User: Which surface of the target does this antibody cover, and what holds it there? The target is the Immunity 49 family protein from Streptomyces, and the binder is an Fv with a heavy-chain and a light-chain variable domain.
Target sequence: MSPDQRLLRVLLADDQVAFERALDERLAQHRAGVGENPAPGTLLPLGAIALAALAVQVHGWDLQTRSAYLPASLLKPPAAIGS
Starting heavy-chain and light-chain: VH: QVQLVQSGAEVKKPGSSVKVSCKASGGNFSEDIIGWVRQAPGQGLEWVGSVLLGPGKPNYARKFQGRVTITADKSSNIAYMELTSLRFEDTAVYYCARDEVGISVSPDPSFYLYMDVWGQGTTVTVSS VL: QSALTQPPSASGSPGQSVTISCTGTYNDVGDYGYISWYQQHAGKVPKLMIFEVSKRPSGVPDRFSGSKSGNTASLTVSGLQAEDEADYYCSSGDLPLLSWVFGGGTKLTVL

Reply: It covers a mostly greasy helical surface. Target L8, L12, L46, A50, L51 and L54 form its oily part, with polar or charged D4, Q5, R9, D14, Q57 and H59 among them. The binding effects given here are plausible, but they and the structures are computed predictions, not measurements. Residues are numbered sequentially along each chain.

In the starting model, CDR-H3 does most of the work. Heavy-chain I103 and F111 sit against the leucines, P109 covers L46 and A50, V101 touches L8 and L12, and E100 forms a salt bridge with target R9. The backbones of V101 and I103 hydrogen-bond to target Q5. In CDR-H2, P55 meets D14 and H59, while the K57 side chain hydrogen-bonds to the backbone of V58. Light-chain L95 and P96, in CDR-L3, rest on L54.

User: Take the first round: heavy-chain E31G in CDR-H1 together with P55Y in CDR-H2. What happens?

Reply: Predicted affinity falls sharply, so the starting design remains the incumbent. Before the change, E31 only grazes target R9, L12 and A13, while P55 lies against D14 and H59. With G31 and Y55, the model no longer settles on a trustworthy placement, so no new contacts can be read. Glycine removes a charged side chain and tyrosine adds a bulky ring, but the pair cannot show which matters more.

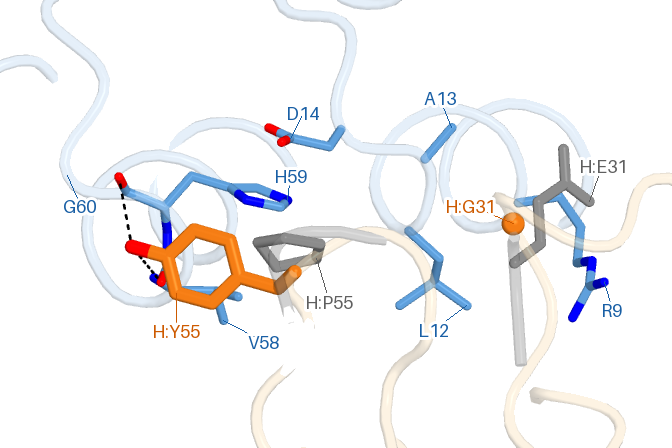
Heavy-chain P55Y and E31G near target R9, L12, A13, D14, V58, H59 and G60, with old side chains gray, new ones orange and target residues blue. The close-ups each come from a single predicted structure, whose polar contacts are dashed; the discussion ignores those that don't recur across predictions.

User: The next round pairs heavy-chain L52F, in CDR-H2, with light-chain L95F, in CDR-L3. Do larger aromatic side chains suit this greasy area?

Reply: The pair is predicted to be harmful, and the incumbent stays. Yet the contacts grow: F52 presses on target L12 and V58, which L52 merely brushes, and F95 reaches L12 and V58 as well as the L54 that L95 already covers. Light-chain P96 also gains V58. The contact list therefore doesn't explain the loss; one possibility is that the extra bulk costs more than the added contact returns.

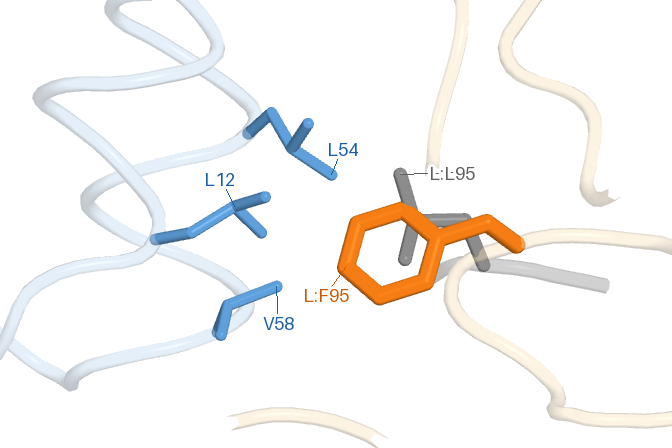
Light-chain L95F beside target L12, L54 and V58.

User: Heavy-chain F111 sits in CDR-H3 against target L8, A50, L51 and L54. What does F111W do?

Reply: It is expected to reduce affinity by a large margin, leaving the incumbent unchanged. F111 fills a broad oily contact, but with W111 the model offers no reliable placement, so the new contacts are unknown. Tryptophan is also aromatic and greasy, so its greater size is the likelier problem.

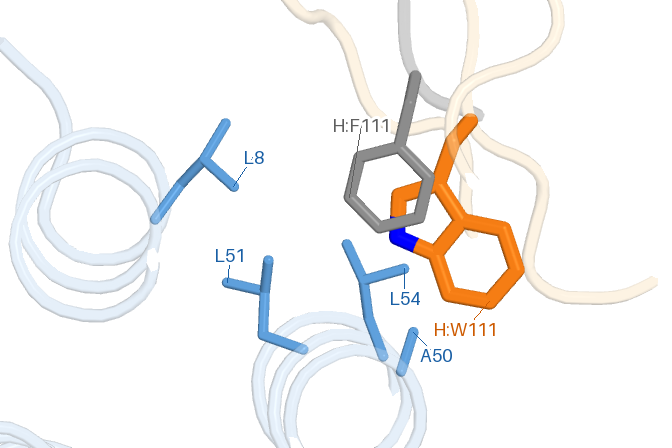
Heavy-chain F111W with target L8, A50, L51 and L54.

User: And the same kind of enlargement at another CDR-H3 position, heavy-chain I103W?

Reply: Predicted affinity falls, and the incumbent holds. I103 touches target D4, L8 and L51, and its backbone hydrogen-bonds to Q5. W103 keeps D4 and L8 but loses L51 and that hydrogen bond. Nearby, the V101 backbone loses its own bond to Q5, and P109 loses L46. The larger side chain probably disturbs the loop around it.

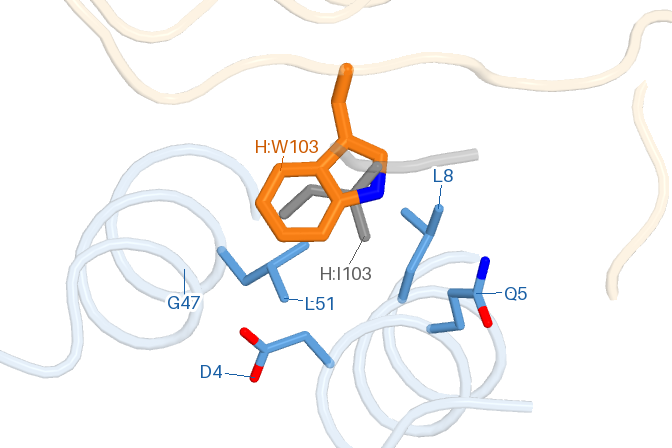
Heavy-chain I103W with target D4, Q5, L8, G47 and L51.

User: Now heavy-chain S110V, also in CDR-H3, between P109 and F111. Does swapping a small polar side chain for a greasy one matter here?

Reply: This substitution is predicted to be helpful, so S110V is carried forward in the new incumbent. Neither S110 nor V110 has a steady contact with the target, so the benefit can't be credited to a new touch. An indirect effect within the antibody is possible, but the contacts don't show one.

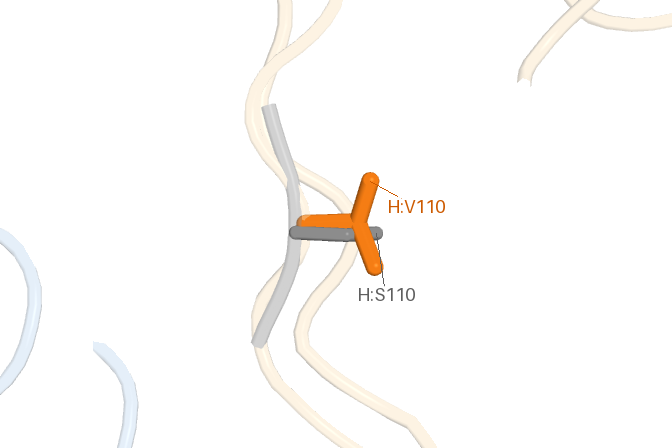
Heavy-chain S110V, with no target residue close enough to be drawn.

User: Starting from that incumbent, the next round combines heavy-chain G102R and P109V, both in CDR-H3. What is the prediction?

Reply: The pair looks neutral, with no clear change in predicted affinity, and it is not carried forward. R102 grazes target Q5 and L8 just as G102 does. V109 keeps the contact of P109 with L46 and A50, as a small greasy side chain plausibly can. Around them, P55 gains D14 and K57 regains its hydrogen bond to the backbone of V58, but E31 loses A13 and F111 loses L8. These shifts may offset one another.

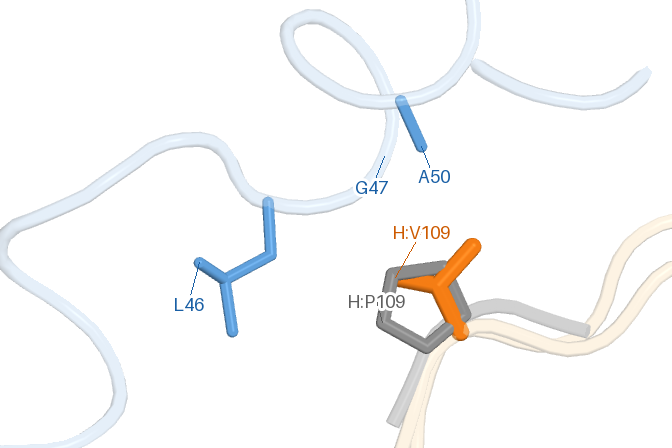
Heavy-chain P109V beside target L46, G47 and A50.

User: Heavy-chain G54K puts a positive charge in CDR-H2, near target D14. Does the acidic neighbor reward it?

Reply: No; it is expected to reduce affinity, and the incumbent remains. G54 lightly touches target L12 and D14. K54 does settle against D14, its opposite in charge, but no salt bridge appears in the model, and heavy-chain E31 loses its contact with A13. Attraction between charges evidently isn't enough here, though the contacts alone don't settle why.

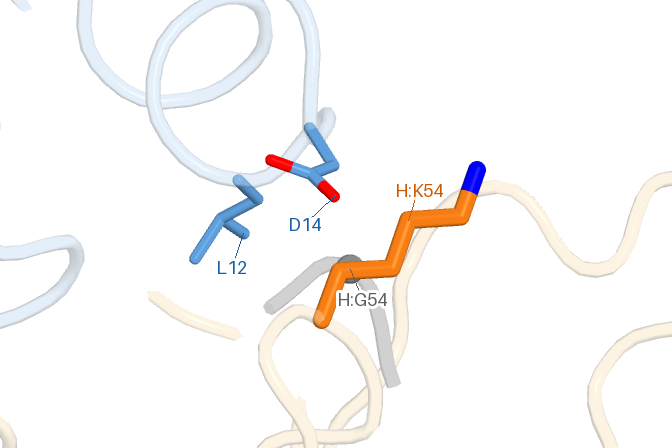
Heavy-chain G54K with target L12 and D14.

User: The next round pairs heavy-chain V101A with P109V, both in CDR-H3. How does it compare with the incumbent?

Reply: Predicted affinity rises, so both substitutions join S110V in the new incumbent. V101 touches target L8 and L12, and its backbone hydrogen-bonds to Q5. A101 gives up the greasy contacts but keeps the hydrogen bond, which doesn't depend on the side chain. V109 still covers L46 and A50, and heavy-chain I33 now reaches L12. That contact may compensate in part, but the gain belongs to the pair; neither substitution is tested alone.

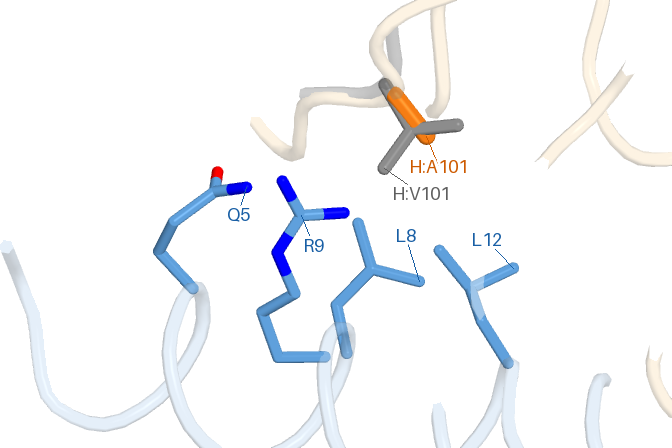
Heavy-chain V101A near target Q5, L8, R9 and L12.

User: With S110V, V101A and P109V in place, what does heavy-chain S30T do in CDR-H1?

Reply: It is predicted to be harmless but brings no gain, so the incumbent stays as it is. S30 only skims target L12 and A13, and T30 does the same. Threonine is a slightly larger polar side chain, a modest change at a spot with little contact to alter.

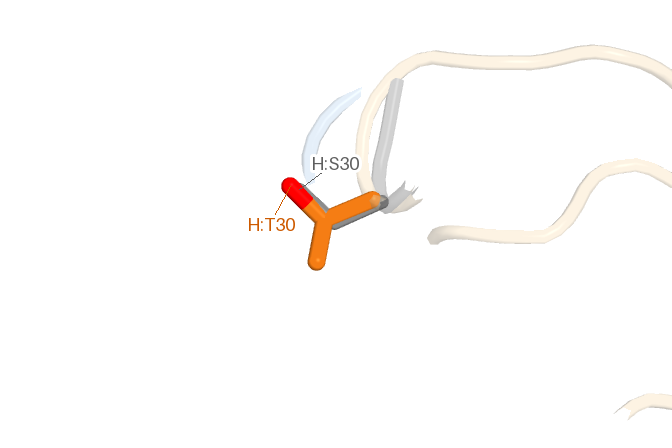
Heavy-chain S30T, with no target residue close enough to be drawn.

User: What about a much bigger change at the same place, heavy-chain S30R?

Reply: Again, predicted affinity barely moves, and the incumbent is kept. R30 makes the same faint contact with target L12 and A13 as S30. Arginine's length and charge find no new partner in the model, which fits a position at the edge of the interface.

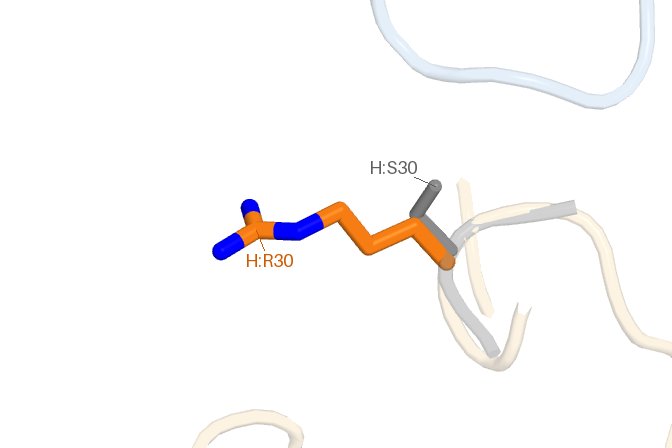
Heavy-chain S30R, with no target residue close enough to be drawn.

User: Returning to light-chain position 95, in CDR-L3, what is predicted for L95W alone?

Reply: It is predicted to be strongly harmful, so L95 stays in the incumbent. L95 rests on target L54, while W95 spreads over L8, L12 and L54. Heavy-chain D32 even gains a salt bridge with R9. But heavy-chain L52 loses V58, I103 loses its side-chain contact with Q5, and V109 loses A50. The bulky ring seems to win local contact at the expense of the heavy-chain's fit.

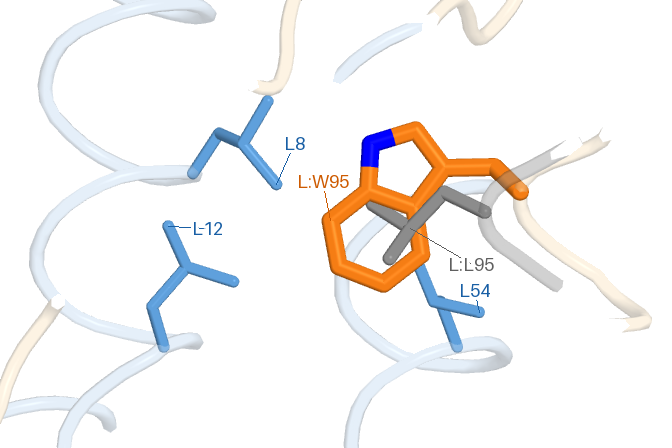
Light-chain L95W with target L8, L12 and L54.

User: Next, heavy-chain G102R in CDR-H3 is combined with light-chain S99V in CDR-L3. Does arginine do more in this setting?

Reply: The pair makes no clear difference to predicted affinity, and neither substitution is carried forward. R102 now rests on target Q5, where G102 only grazes Q5 and L8, and heavy-chain K57 gains contact with V58. S99 and V99 both lack a steady target contact. The added touches don't translate into a predicted gain, and the contacts don't say why.

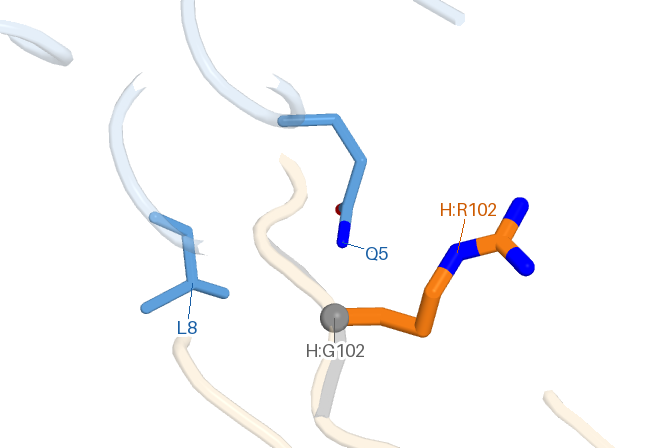
Heavy-chain G102R beside target Q5 and L8.

User: Heavy-chain F111W comes up again, now with I33V in CDR-H1. Can the smaller residue at 33 make room for tryptophan?

Reply: The combination is expected to reduce affinity, and the incumbent stands. This time W111 has a readable placement on target A50, L51 and L54, but it misses the L8 contact of F111. V33 only skims L12, where I33 has a firmer hold. Light-chain L95 gains L8, while heavy-chain I103 loses its contact with Q5. The pair alone can't divide the blame.

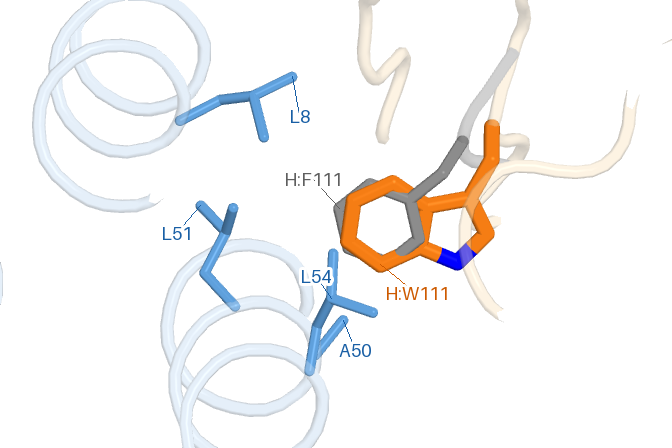
Heavy-chain F111W with target L8, A50, L51 and L54.

User: Then what does heavy-chain I33V do by itself?

Reply: Alone, it is predicted to be harmless, neither better nor worse than the incumbent, which keeps I33. The shorter V33 loses steady contact with target L12, so that touch appears dispensable. It also makes W111 the likelier source of the previous pair's predicted loss.

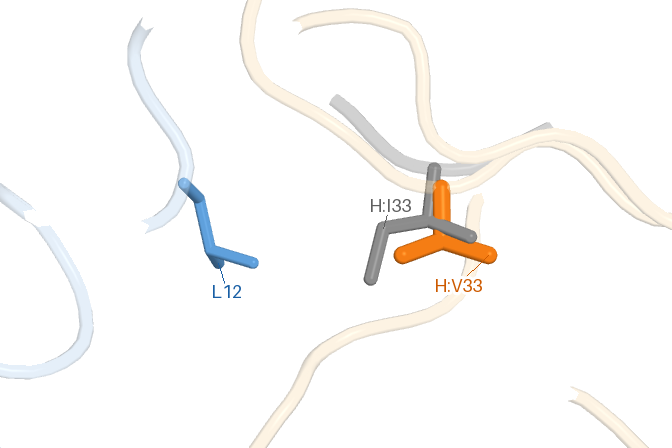
Heavy-chain I33V beside target L12.

User: Heavy-chain G56N in CDR-H2 and D108G in CDR-H3 are tried together. Do they register at all?

Reply: Hardly: predicted affinity is essentially unchanged, and the incumbent is retained. None of the four side chains, old or new, has a steady contact with the target. Adding a polar side chain at 56 and removing a charge at 108 therefore leaves the modelled interface little to respond to.

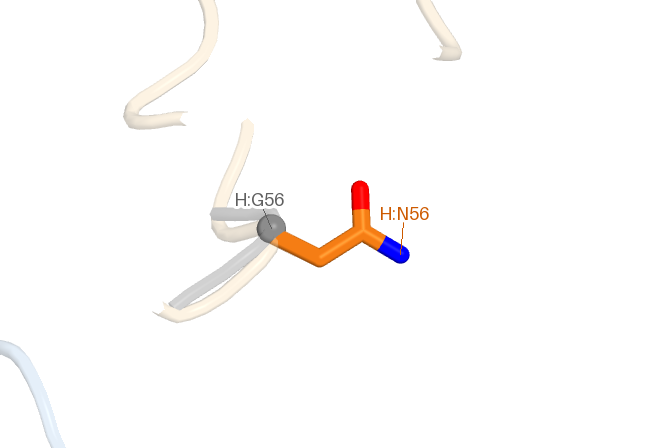
Heavy-chain G56N, with no target residue close enough to be drawn.

User: Finally for CDR-H1, heavy-chain S30F and I33W go in together. What does the added aromatic bulk do?

Reply: Predicted affinity falls steeply, and the incumbent is unchanged. F30 loses even the faint touch of S30 on target L12 and A13. W33 only brushes L12, which I33 holds more firmly, and heavy-chain E31 loses A13. Two large rings probably fit poorly here, but the pair doesn't reveal which does more harm.

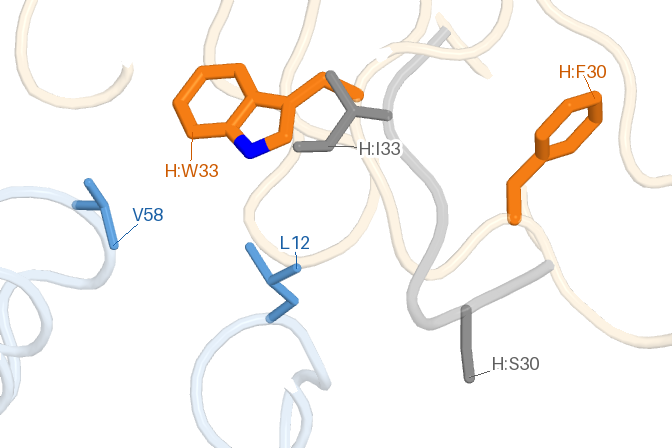
Heavy-chain I33W and S30F near target L12 and V58.

User: Which design stands at the end, and what does this target want from a binder?

Reply: The overall best carries heavy-chain S110V, V101A and P109V, and it is predicted to bind better than the start.
Best design: VH: QVQLVQSGAEVKKPGSSVKVSCKASGGNFSEDIIGWVRQAPGQGLEWVGSVLLGPGKPNYARKFQGRVTITADKSSNIAYMELTSLRFEDTAVYYCARDEAGISVSPDVVFYLYMDVWGQGTTVTVSS VL: QSALTQPPSASGSPGQSVTISCTGTYNDVGDYGYISWYQQHAGKVPKLMIFEVSKRPSGVPDRFSGSKSGNTASLTVSGLQAEDEADYYCSSGDLPLLSWVFGGGTKLTVL

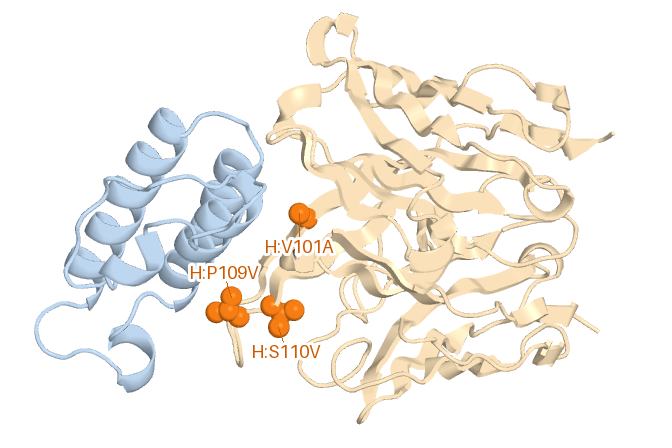
The whole complex, with the target pale blue, the binder pale orange, and side chains that differ from the start shown as orange spheres.

The predictions favor a well-fitted greasy CDR-H3 over sheer size. Heavy-chain F111 should stay phenylalanine against target L8, A50, L51 and L54, since tryptophan is predicted to hurt alone and in a pair. I103 suits D4, L8 and L51, and its backbone bond to Q5 is worth protecting. Position 109 needs something compact and greasy for L46 and A50; proline and valine both make that contact. Position 101 can shrink to alanine and keep its backbone bond to Q5, though its benefit is seen only alongside P109V. S110V helps without touching the target.

On the light-chain, a medium-sized greasy residue such as L95 suits L54. Tryptophan there is predicted to be costly; phenylalanine was tried only alongside L52F. Heavy-chain E100 offers a negative charge to target R9, a sensible pairing to keep, though no substitution tests it.

The edges are more forgiving, within limits. Heavy-chain position 30 tolerates threonine or arginine, and 33 tolerates valine, but the aromatic pair there is predicted to be harmful. Lysine at 54 is best avoided despite nearby D14. Above all, more contacts don't guarantee a better prediction: bulk that gains a touch in one place can cost fit in another.